Student: The target is a DUF7577 domain-containing protein from Eubacteriales, possibly just one domain of it, and the binder is a nanobody.

Target sequence: MIEEGIAVEAVISALQKQAPREVKNTYPVEVKETGLYILTGDCPRCGAPVPAEQRYCWKCGQRLDWSDD

Starting nanobody: QVQLVESGGGLVQAGGSLRLSCAASGFDISSKIMWWYRQAPGKEREWVAAISGSGRKKWYADSVKGRFTISRDNAKNTVYLQMNSLKPEDTAVYYCNVSDPRRGILREPYWGQGTQVTVSA

Computed backbone of the complex, before any changes:
């Protein structure tokens, strides 16, 4: 049945997103009017710009790895 | 008790070099992004350089690219700033700072006393 295939695909997608993936193209950006900088980069799954230290992409839910290890 | 202590500043002539150190105590820097900032009298604090937890990625403000090198020694819980080809406009108090990429920016920045760098013409 199509419902079972959709459920399996959704579970696989959710599990894949829980595995941390390295944030790409990281660069420091000033937090407005504070003089302080944070690291920003691109979500490795969907490409959305993500601010530093977010554990998950705000757009696609991908778990993010900022450590570059 | 969390503490960051900057050292290595001094008076140097233009074109000279200095190496700053930032010794951390009360926490382990190994997985954390470390930052250098500076503040000249009457000016806003500005970002200078940053280094990733592993040390594999380094970022520099345009004004210091090619002249300054950030590095870290995680075994000594210390971050360094090698400053070459110093100019009078580099005169400032230099501060190190820490963020934890896994914890977000929920805490106010911790600032130490800083170390004075003075570059004479």
């Amino acid at each position: 049945m199509i419902e079972e295939g959709i459920a399996v695909e959704a579970v696989i997608s959710a599990l894949q997103k829980q595995a941390p993936r390295e944030v790409k193209n990281t660069y420091p950006v000033e937090v407005k009017e504070t003089g302080l900088y944070i690291l920003t980069g691109d979500c490795p799954r969907c490409g959305a710009p993500v601010p530093a230290e977010q554990r998950y992409c705000w757009k696609c839910g991908q778990r993010l790895d900022w450590s570059d290890d | 008790q969390v503490q960051l202590v900057e050292s290595g500043g001094g008076l140097v002539q233009a074109g000279g070099s200095l190496r700053l150190s930032c010794a951390a105590s009360g926490f382990d820097i190994s997985s954390k992004i470390m930052w250098w900032y500076r503040q000249a009298p009457g000016k806003e604090r500005e970002w200078v350089a940053a280094i990733s937890g592993s040390g594999r990625k380094k970022w520099y403000a345009d004004s210091v690219k090619g002249r300054f090198t950030i590095s870290r020694d995680n075994a000594k819980n210390t971050v360094y700033l090698q400053m070459n080809s110093l100019k009078p406009e580099d005169t400032a108090v230099y501060y190190c700072n820490v963020s934890d990429p896994r914890r977000g920016i929920l805490r106010e920045p911790y600032w130490g006393q800083g170390t004075q760098v003075t570059v004479s013409a």

What is the site like?

Tutor: Numbering each chain sequentially, without an antibody scheme, the target offers strands carrying Pro28 and Leu36 to Leu39, and loops around Glu22 to Thr26, Ala52 to Tyr56 and Trp66 to Asp69. All structures and binding outcomes here are computed, not measured.

Student: The starting nanobody is our working design. Is complex formation favoured or disfavoured by I33L, S52E and R102I?

Tutor: Strongly disfavoured, the prediction says, and no reliable pose emerges. In the working design, binder Ile33 in CDR1 rests on target Leu39, Ser52 in CDR2 hydrogen-bonds to target Asp68, and Arg102 in CDR3 grazes target Arg55. A glutamate beside Asp68 could be repelled, though no edit is isolated.

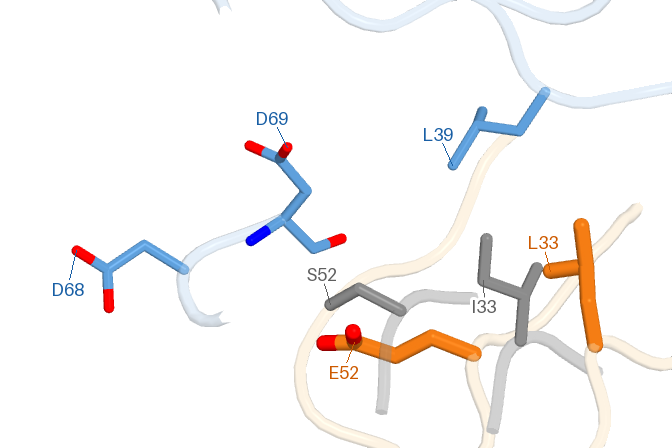
S52E and I33L near target Leu39, Asp68 and Asp69, with old side chains gray, new ones orange and target residues blue. The close-ups each come from a single predicted structure, whose polar contacts are dashed; some don't hold up in repeat predictions, and the text doesn't count them.

Student: Do K58T, P101Y and I105Y give the target a stronger partner than the working design?

Tutor: No, an equivalent one is predicted. Binder position 101 trades target Trp66 for Ile38, while 58 and 105 hold no lasting contact. The pose shifts, and new contacts, including a salt bridge from binder Arg102 to target Glu53, bring no net benefit.

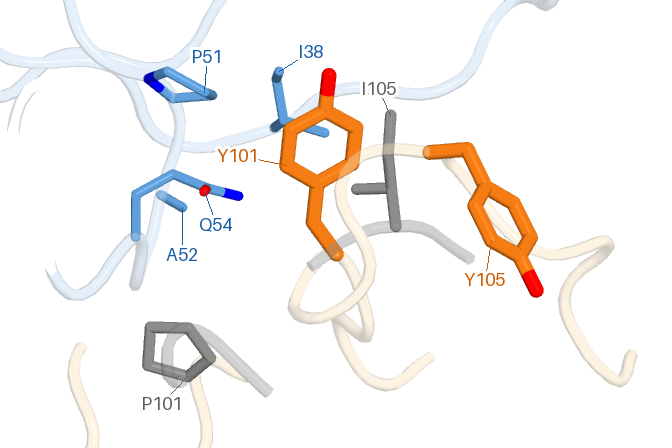
P101Y and I105Y near target Ile38, Pro51, Ala52 and Gln54, with the old binder overlaid on the new pose.

Student: How would R56M, P101R and P109L change the interaction?

Tutor: They would be expected to weaken it. Binder Met56 lacks the arginine's hydrogen bond to the backbone of target Asp68, Arg101 moves from target Trp66 to Glu53, and Leu109 loses the proline's packing on target Leu36. Removing a positive charge near an acidic tail may contribute.

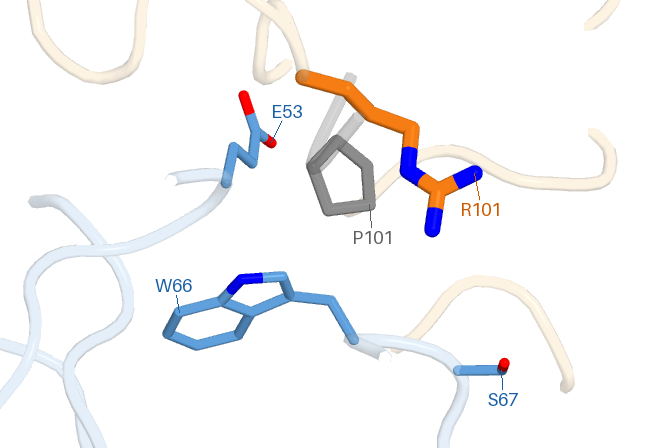
P101R near target Glu53, Trp66 and Ser67.

Student: Is the mutant with I33T, S52T and R103G worse at binding than the working design?

Tutor: No, it is modelled as equivalent. Binder Thr33 keeps target Leu39 and hydrogen-bonds to target Glu53, Thr52 merely packs on target Asp68, and Gly103 hardly reaches the target. The pose shifts, costing binder Arg56 and Trp59 their hydrogen bonds and Lys57 its salt bridge, but gains elsewhere may compensate.

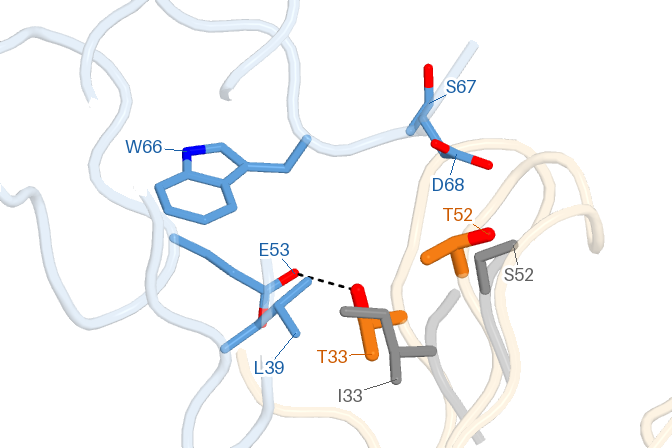
I33T and S52T near target Leu39, Glu53, Trp66 and Asp68.

Student: Do S99Q, P101Y and I105Y favour or disfavour the complex?

Tutor: Neither, by prediction. Binder Gln99 reaches the backbone of target Tyr37 with a hydrogen bond the shorter serine lacks. Tyr101 leaves target Trp66 for Glu53, and Tyr105 finds no stable partner. An added hydrogen bond need not improve the whole.

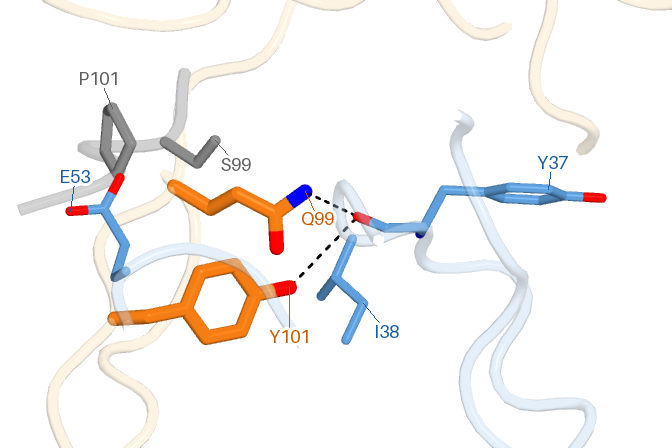
P101Y and S99Q near target Tyr37, Ile38 and Glu53, with the old binder overlaid on the new pose.

Student: Would S52G, S54D and R56I make a stronger partner?

Tutor: No, a weaker one is predicted. All three original CDR2 residues hydrogen-bond to target Asp68, and all those bonds vanish. Binder Asp54 also sits close to target Asp69, where like charges probably repel.

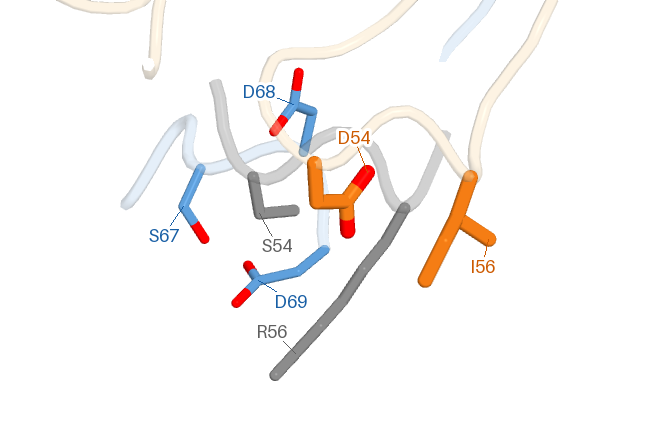
S54D and R56I near target Ser67, Asp68 and Asp69.

Student: What would S54Q, R56E and P101N do to the interaction?

Tutor: They would weaken it, according to the model. Binder Gln54 and Glu56 still hydrogen-bond to target Asp68 through their backbones, but Glu56 brings a negative charge beside it, a plausible penalty. Binder Lys57 loses its packing there, while Asn101 exchanges target Trp66 for Ile38 and the Ala52 backbone.

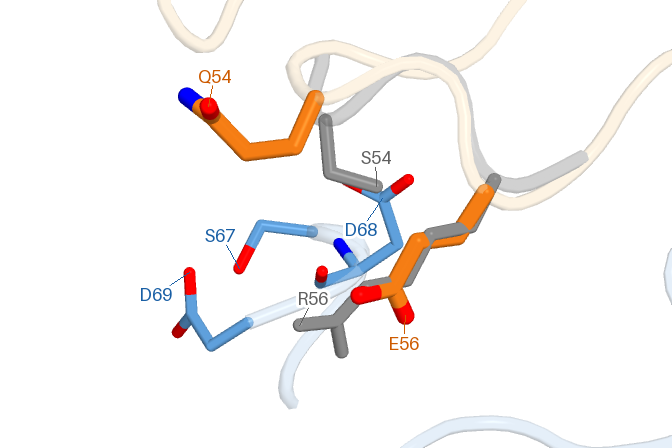
R56E and S54Q near target Ser67, Asp68 and Asp69.

Student: Does the mutant with D100T, P101Y and I105M bind worse?

Tutor: No, it is computed to be equivalent. Binder Tyr101 settles on target Ile38 in a shifted pose, and positions 100 and 105 have no persistent contacts. Binder Arg56 loses its bond to target Asp68, so that bond alone seems dispensable.

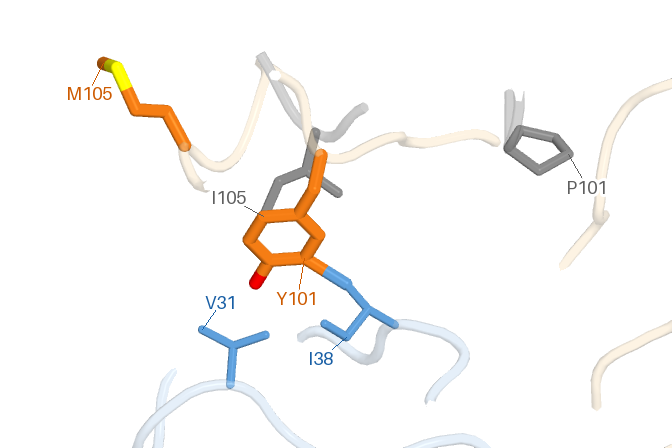
P101Y and I105M near target Val31 and Ile38, with the old binder overlaid on the new pose.

Student: Is complex formation helped or hindered by I33Y, K57H and P101H?

Tutor: Hindered, in the prediction. Binder Tyr33 and His101 retain target Leu39 and Trp66 respectively. The visible loss is at binder position 57, where the shorter, mostly neutral histidine gives up lysine's salt bridge to target Glu22 and only brushes Asp68. The other edits could still share the cost.

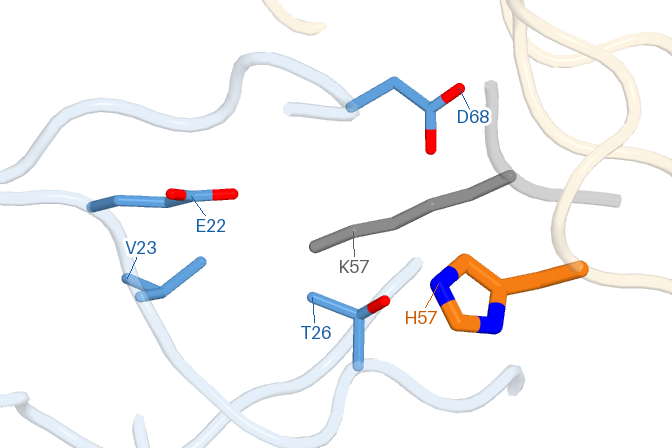
K57H near target Glu22, Val23, Thr26 and Asp68.

Student: Does the target get a stronger partner from S99T, P101R and G104R?

Tutor: No, a comparable one is expected. Binder Thr99 and Arg101 only skim the target, and Arg104 loses glycine's backbone hydrogen bond to target Glu53. Neither that bond nor the proline's contact with target Trp66 appears essential.

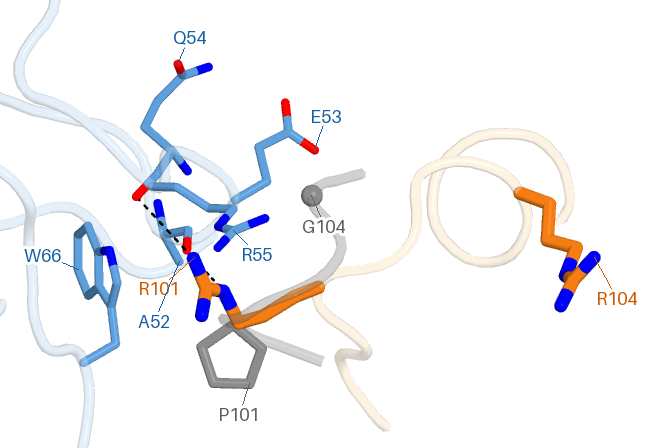
P101R and G104R near target Ala52, Glu53, Arg55 and Trp66.

Student: How would W59Q, R102Y and G104Y affect the interaction?

Tutor: They are predicted to weaken it greatly, leaving no dependable pose. Binder Trp59 in CDR2 normally covers target Thr26, Pro28 and Leu39 and hydrogen-bonds to the Thr26 backbone. Glutamine cannot supply that broad surface, making it a likely cause, although two bulky CDR3 tyrosines arrive with it.

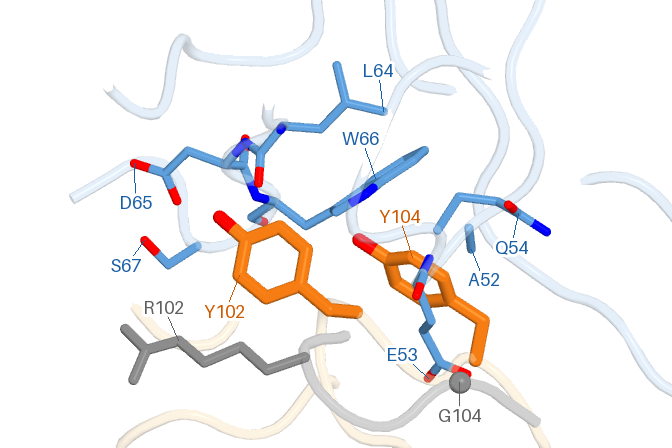
G104Y and R102Y near target Ala52, Glu53, Gln54 and Trp66, with the mutant overlaid on the earlier design's pose.

Student: Is the mutant with G53K, R102Y and R103D a worse binder?

Tutor: No, it is predicted to be better, and it becomes the working design. Binder Lys53 in CDR2 forms a salt bridge with target Glu53, where glycine offers no side chain. Tyr102 lies against target Glu53 and Gln54, replacing arginine's glancing contact, while Asp103 holds nothing steadily. Charge pairing and added packing may both help.

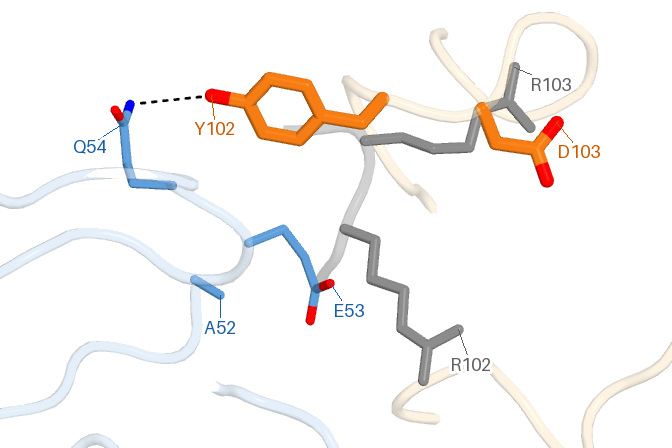
R102Y and R103D near target Ala52, Glu53 and Gln54, with the old binder overlaid on the new pose.

Student: From there, do W35M, S52E and Y102S favour or disfavour the complex?

Tutor: The prediction disfavours it heavily, with no trustworthy pose. The edits remove two binder rings: Trp35 in CDR1, which spans target Pro28, Tyr37 and Ile38, and the new Tyr102. Binder Ser52 has no stable contact in this working design, but glutamate there again accompanies a collapse.

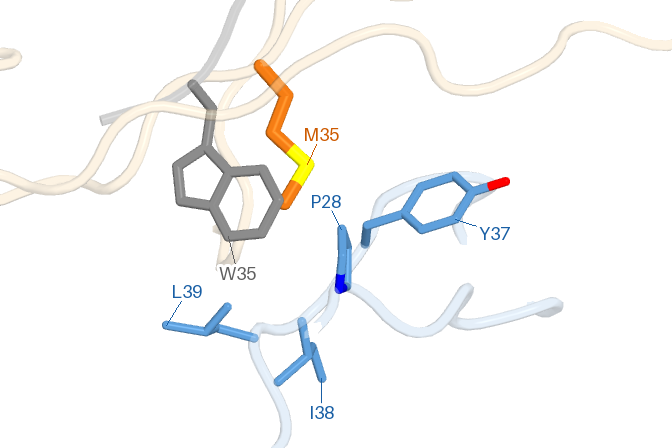
W35M near target Pro28, Tyr37, Ile38 and Leu39.

Student: Do D28T, I33T and Y102D yield a stronger partner?

Tutor: No, the model finds an equivalent one. Binder position 28 stays out of contact, Thr33 swaps packing on target Leu39 for a hydrogen bond to target Glu53, and Asp102 makes only faint contact. Binder Lys53 gains packing on target Trp66. So the ring at 102 seems replaceable, at least here.

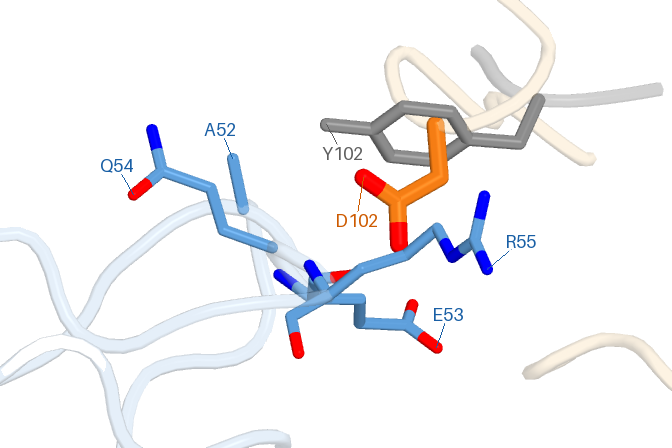
Y102D near target Ala52, Glu53, Gln54 and Arg55.

Student: How would W35S, S54D and R56K alter the interaction?

Tutor: They would be expected to weaken it severely, and no convincing pose forms. Serine probably leaves a gap where binder Trp35 meets the target's strands, and Asp54 replaces a hydrogen-bond donor to target Asp68 and Asp69 with a like charge. R56K conserves charge at a marginal contact, so seems less suspect.

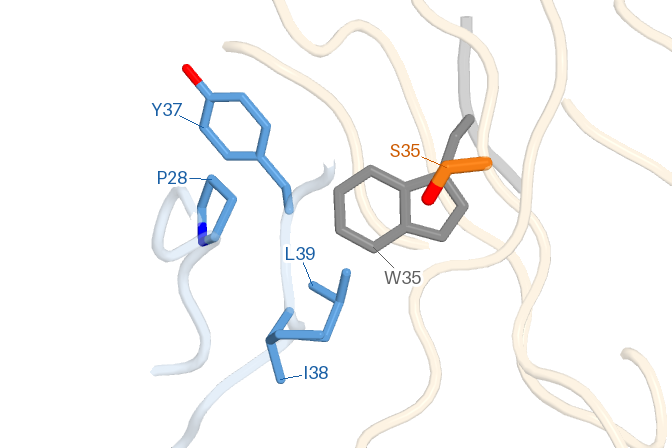
W35S near target Pro28, Tyr37, Ile38 and Leu39.

Student: Does the mutant with S99Q, P101R and P109N bind worse than the working design?

Tutor: No, it is modelled as better, and these edits are carried forward too. Binder Gln99, unlike serine, packs on target Leu36 and hydrogen-bonds to the target Tyr37 backbone. Arg101 gains target Ala52, and Asn109 keeps Leu36. Binder Tyr102 and Asp103 now hydrogen-bond to target Arg55, though Tyr102 leaves target Glu53 and binder Tyr37 leaves Leu36. Replacing two prolines may let CDR3 settle differently. S99Q and P101R each appear earlier without a gain, so context probably matters.

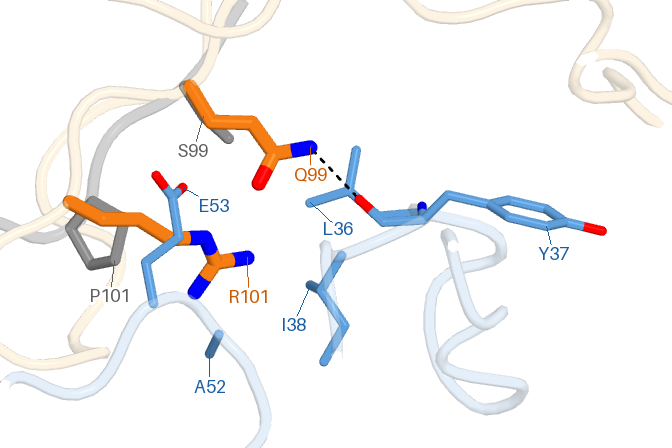
P101R and S99Q near target Leu36, Tyr37, Ile38, Ala52 and Glu53.

Student: Is the complex favoured or disfavoured by S52A, S54T and R101S?

Tutor: Neither; predicted formation is about the same. Binder positions 52 and 54 lose their hydrogen bonds to target Asp68, Ser101 lets go of target Ala52, and Tyr102 loses its bond to target Arg55. New contacts from binder Ile33, Ala52 and Lys53 to target Asp69 may offset this.

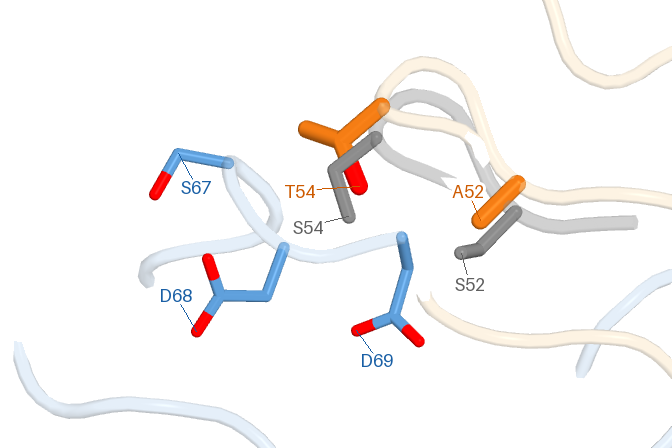
S54T and S52A near target Ser67, Asp68 and Asp69.

Student: Would S52A, R101Y and G104D give the target a stronger partner?

Tutor: No, a weaker one is predicted. Binder Ala52 packs on target Asp68 instead of hydrogen-bonding, Tyr101 covers target Ala52 and Glu53, and Asp104 presses against target Gln54 and Arg55, which glycine hardly reaches. Binder Tyr102 and Asp103 both lose their bonds to Arg55. That rearrangement may outweigh new CDR2 contacts with target Asp69.

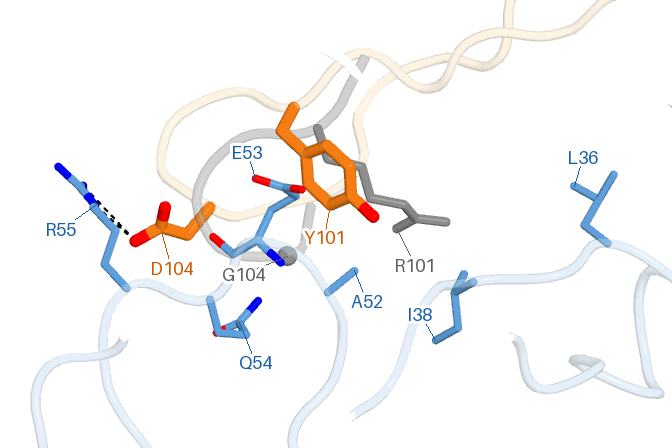
G104D and R101Y near target Ala52, Glu53, Gln54 and Arg55.

Student: Which design is best overall?

Tutor: The one carrying G53K, S99Q, P101R, R102Y, R103D and P109N. It is predicted to bind far better than the start, with moderate confidence in the interface.

Final nanobody: QVQLVESGGGLVQAGGSLRLSCAASGFDISSKIMWWYRQAPGKEREWVAAISKSGRKKWYADSVKGRFTISRDNAKNTVYLQMNSLKPEDTAVYYCNVQDRYDGILRENYWGQGTQVTVSA

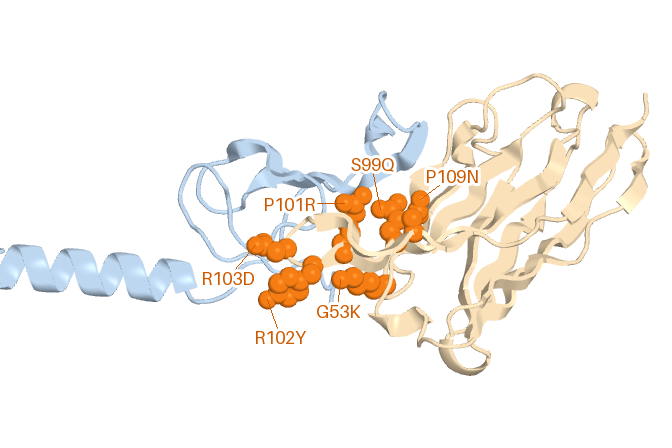
The whole final complex, with the target pale blue, the binder pale orange and side chains that differ from the start as orange spheres.

Student: What does this target want from a binder?

Tutor: The predictions favour an aromatic core over the target's strands: binder Trp35 and Trp59, supported by framework Trp47 and Trp111, covering target Pro28 and Leu36 to Leu39. Binder Tyr37 and Gln99 add hydrogen bonds to the target Tyr37 backbone.

Around that core, they favour small neutral residues at binder 52 and 54 facing target Asp68, positive ones at 56 and 57, and lysine at 53 pairing with target Glu53. In CDR3, they favour the combination of Gln99, Arg101 and Asn109 with Tyr102 and Asp103 reaching target Arg55, although 101 and 102 tolerate other side chains.

They argue against replacing Trp35 or Trp59, and against acidic residues at binder 52, 54 or 56, near the target's acidic tail. Since every mutant combines edits, these preferences are inferences from recurring patterns and contacts.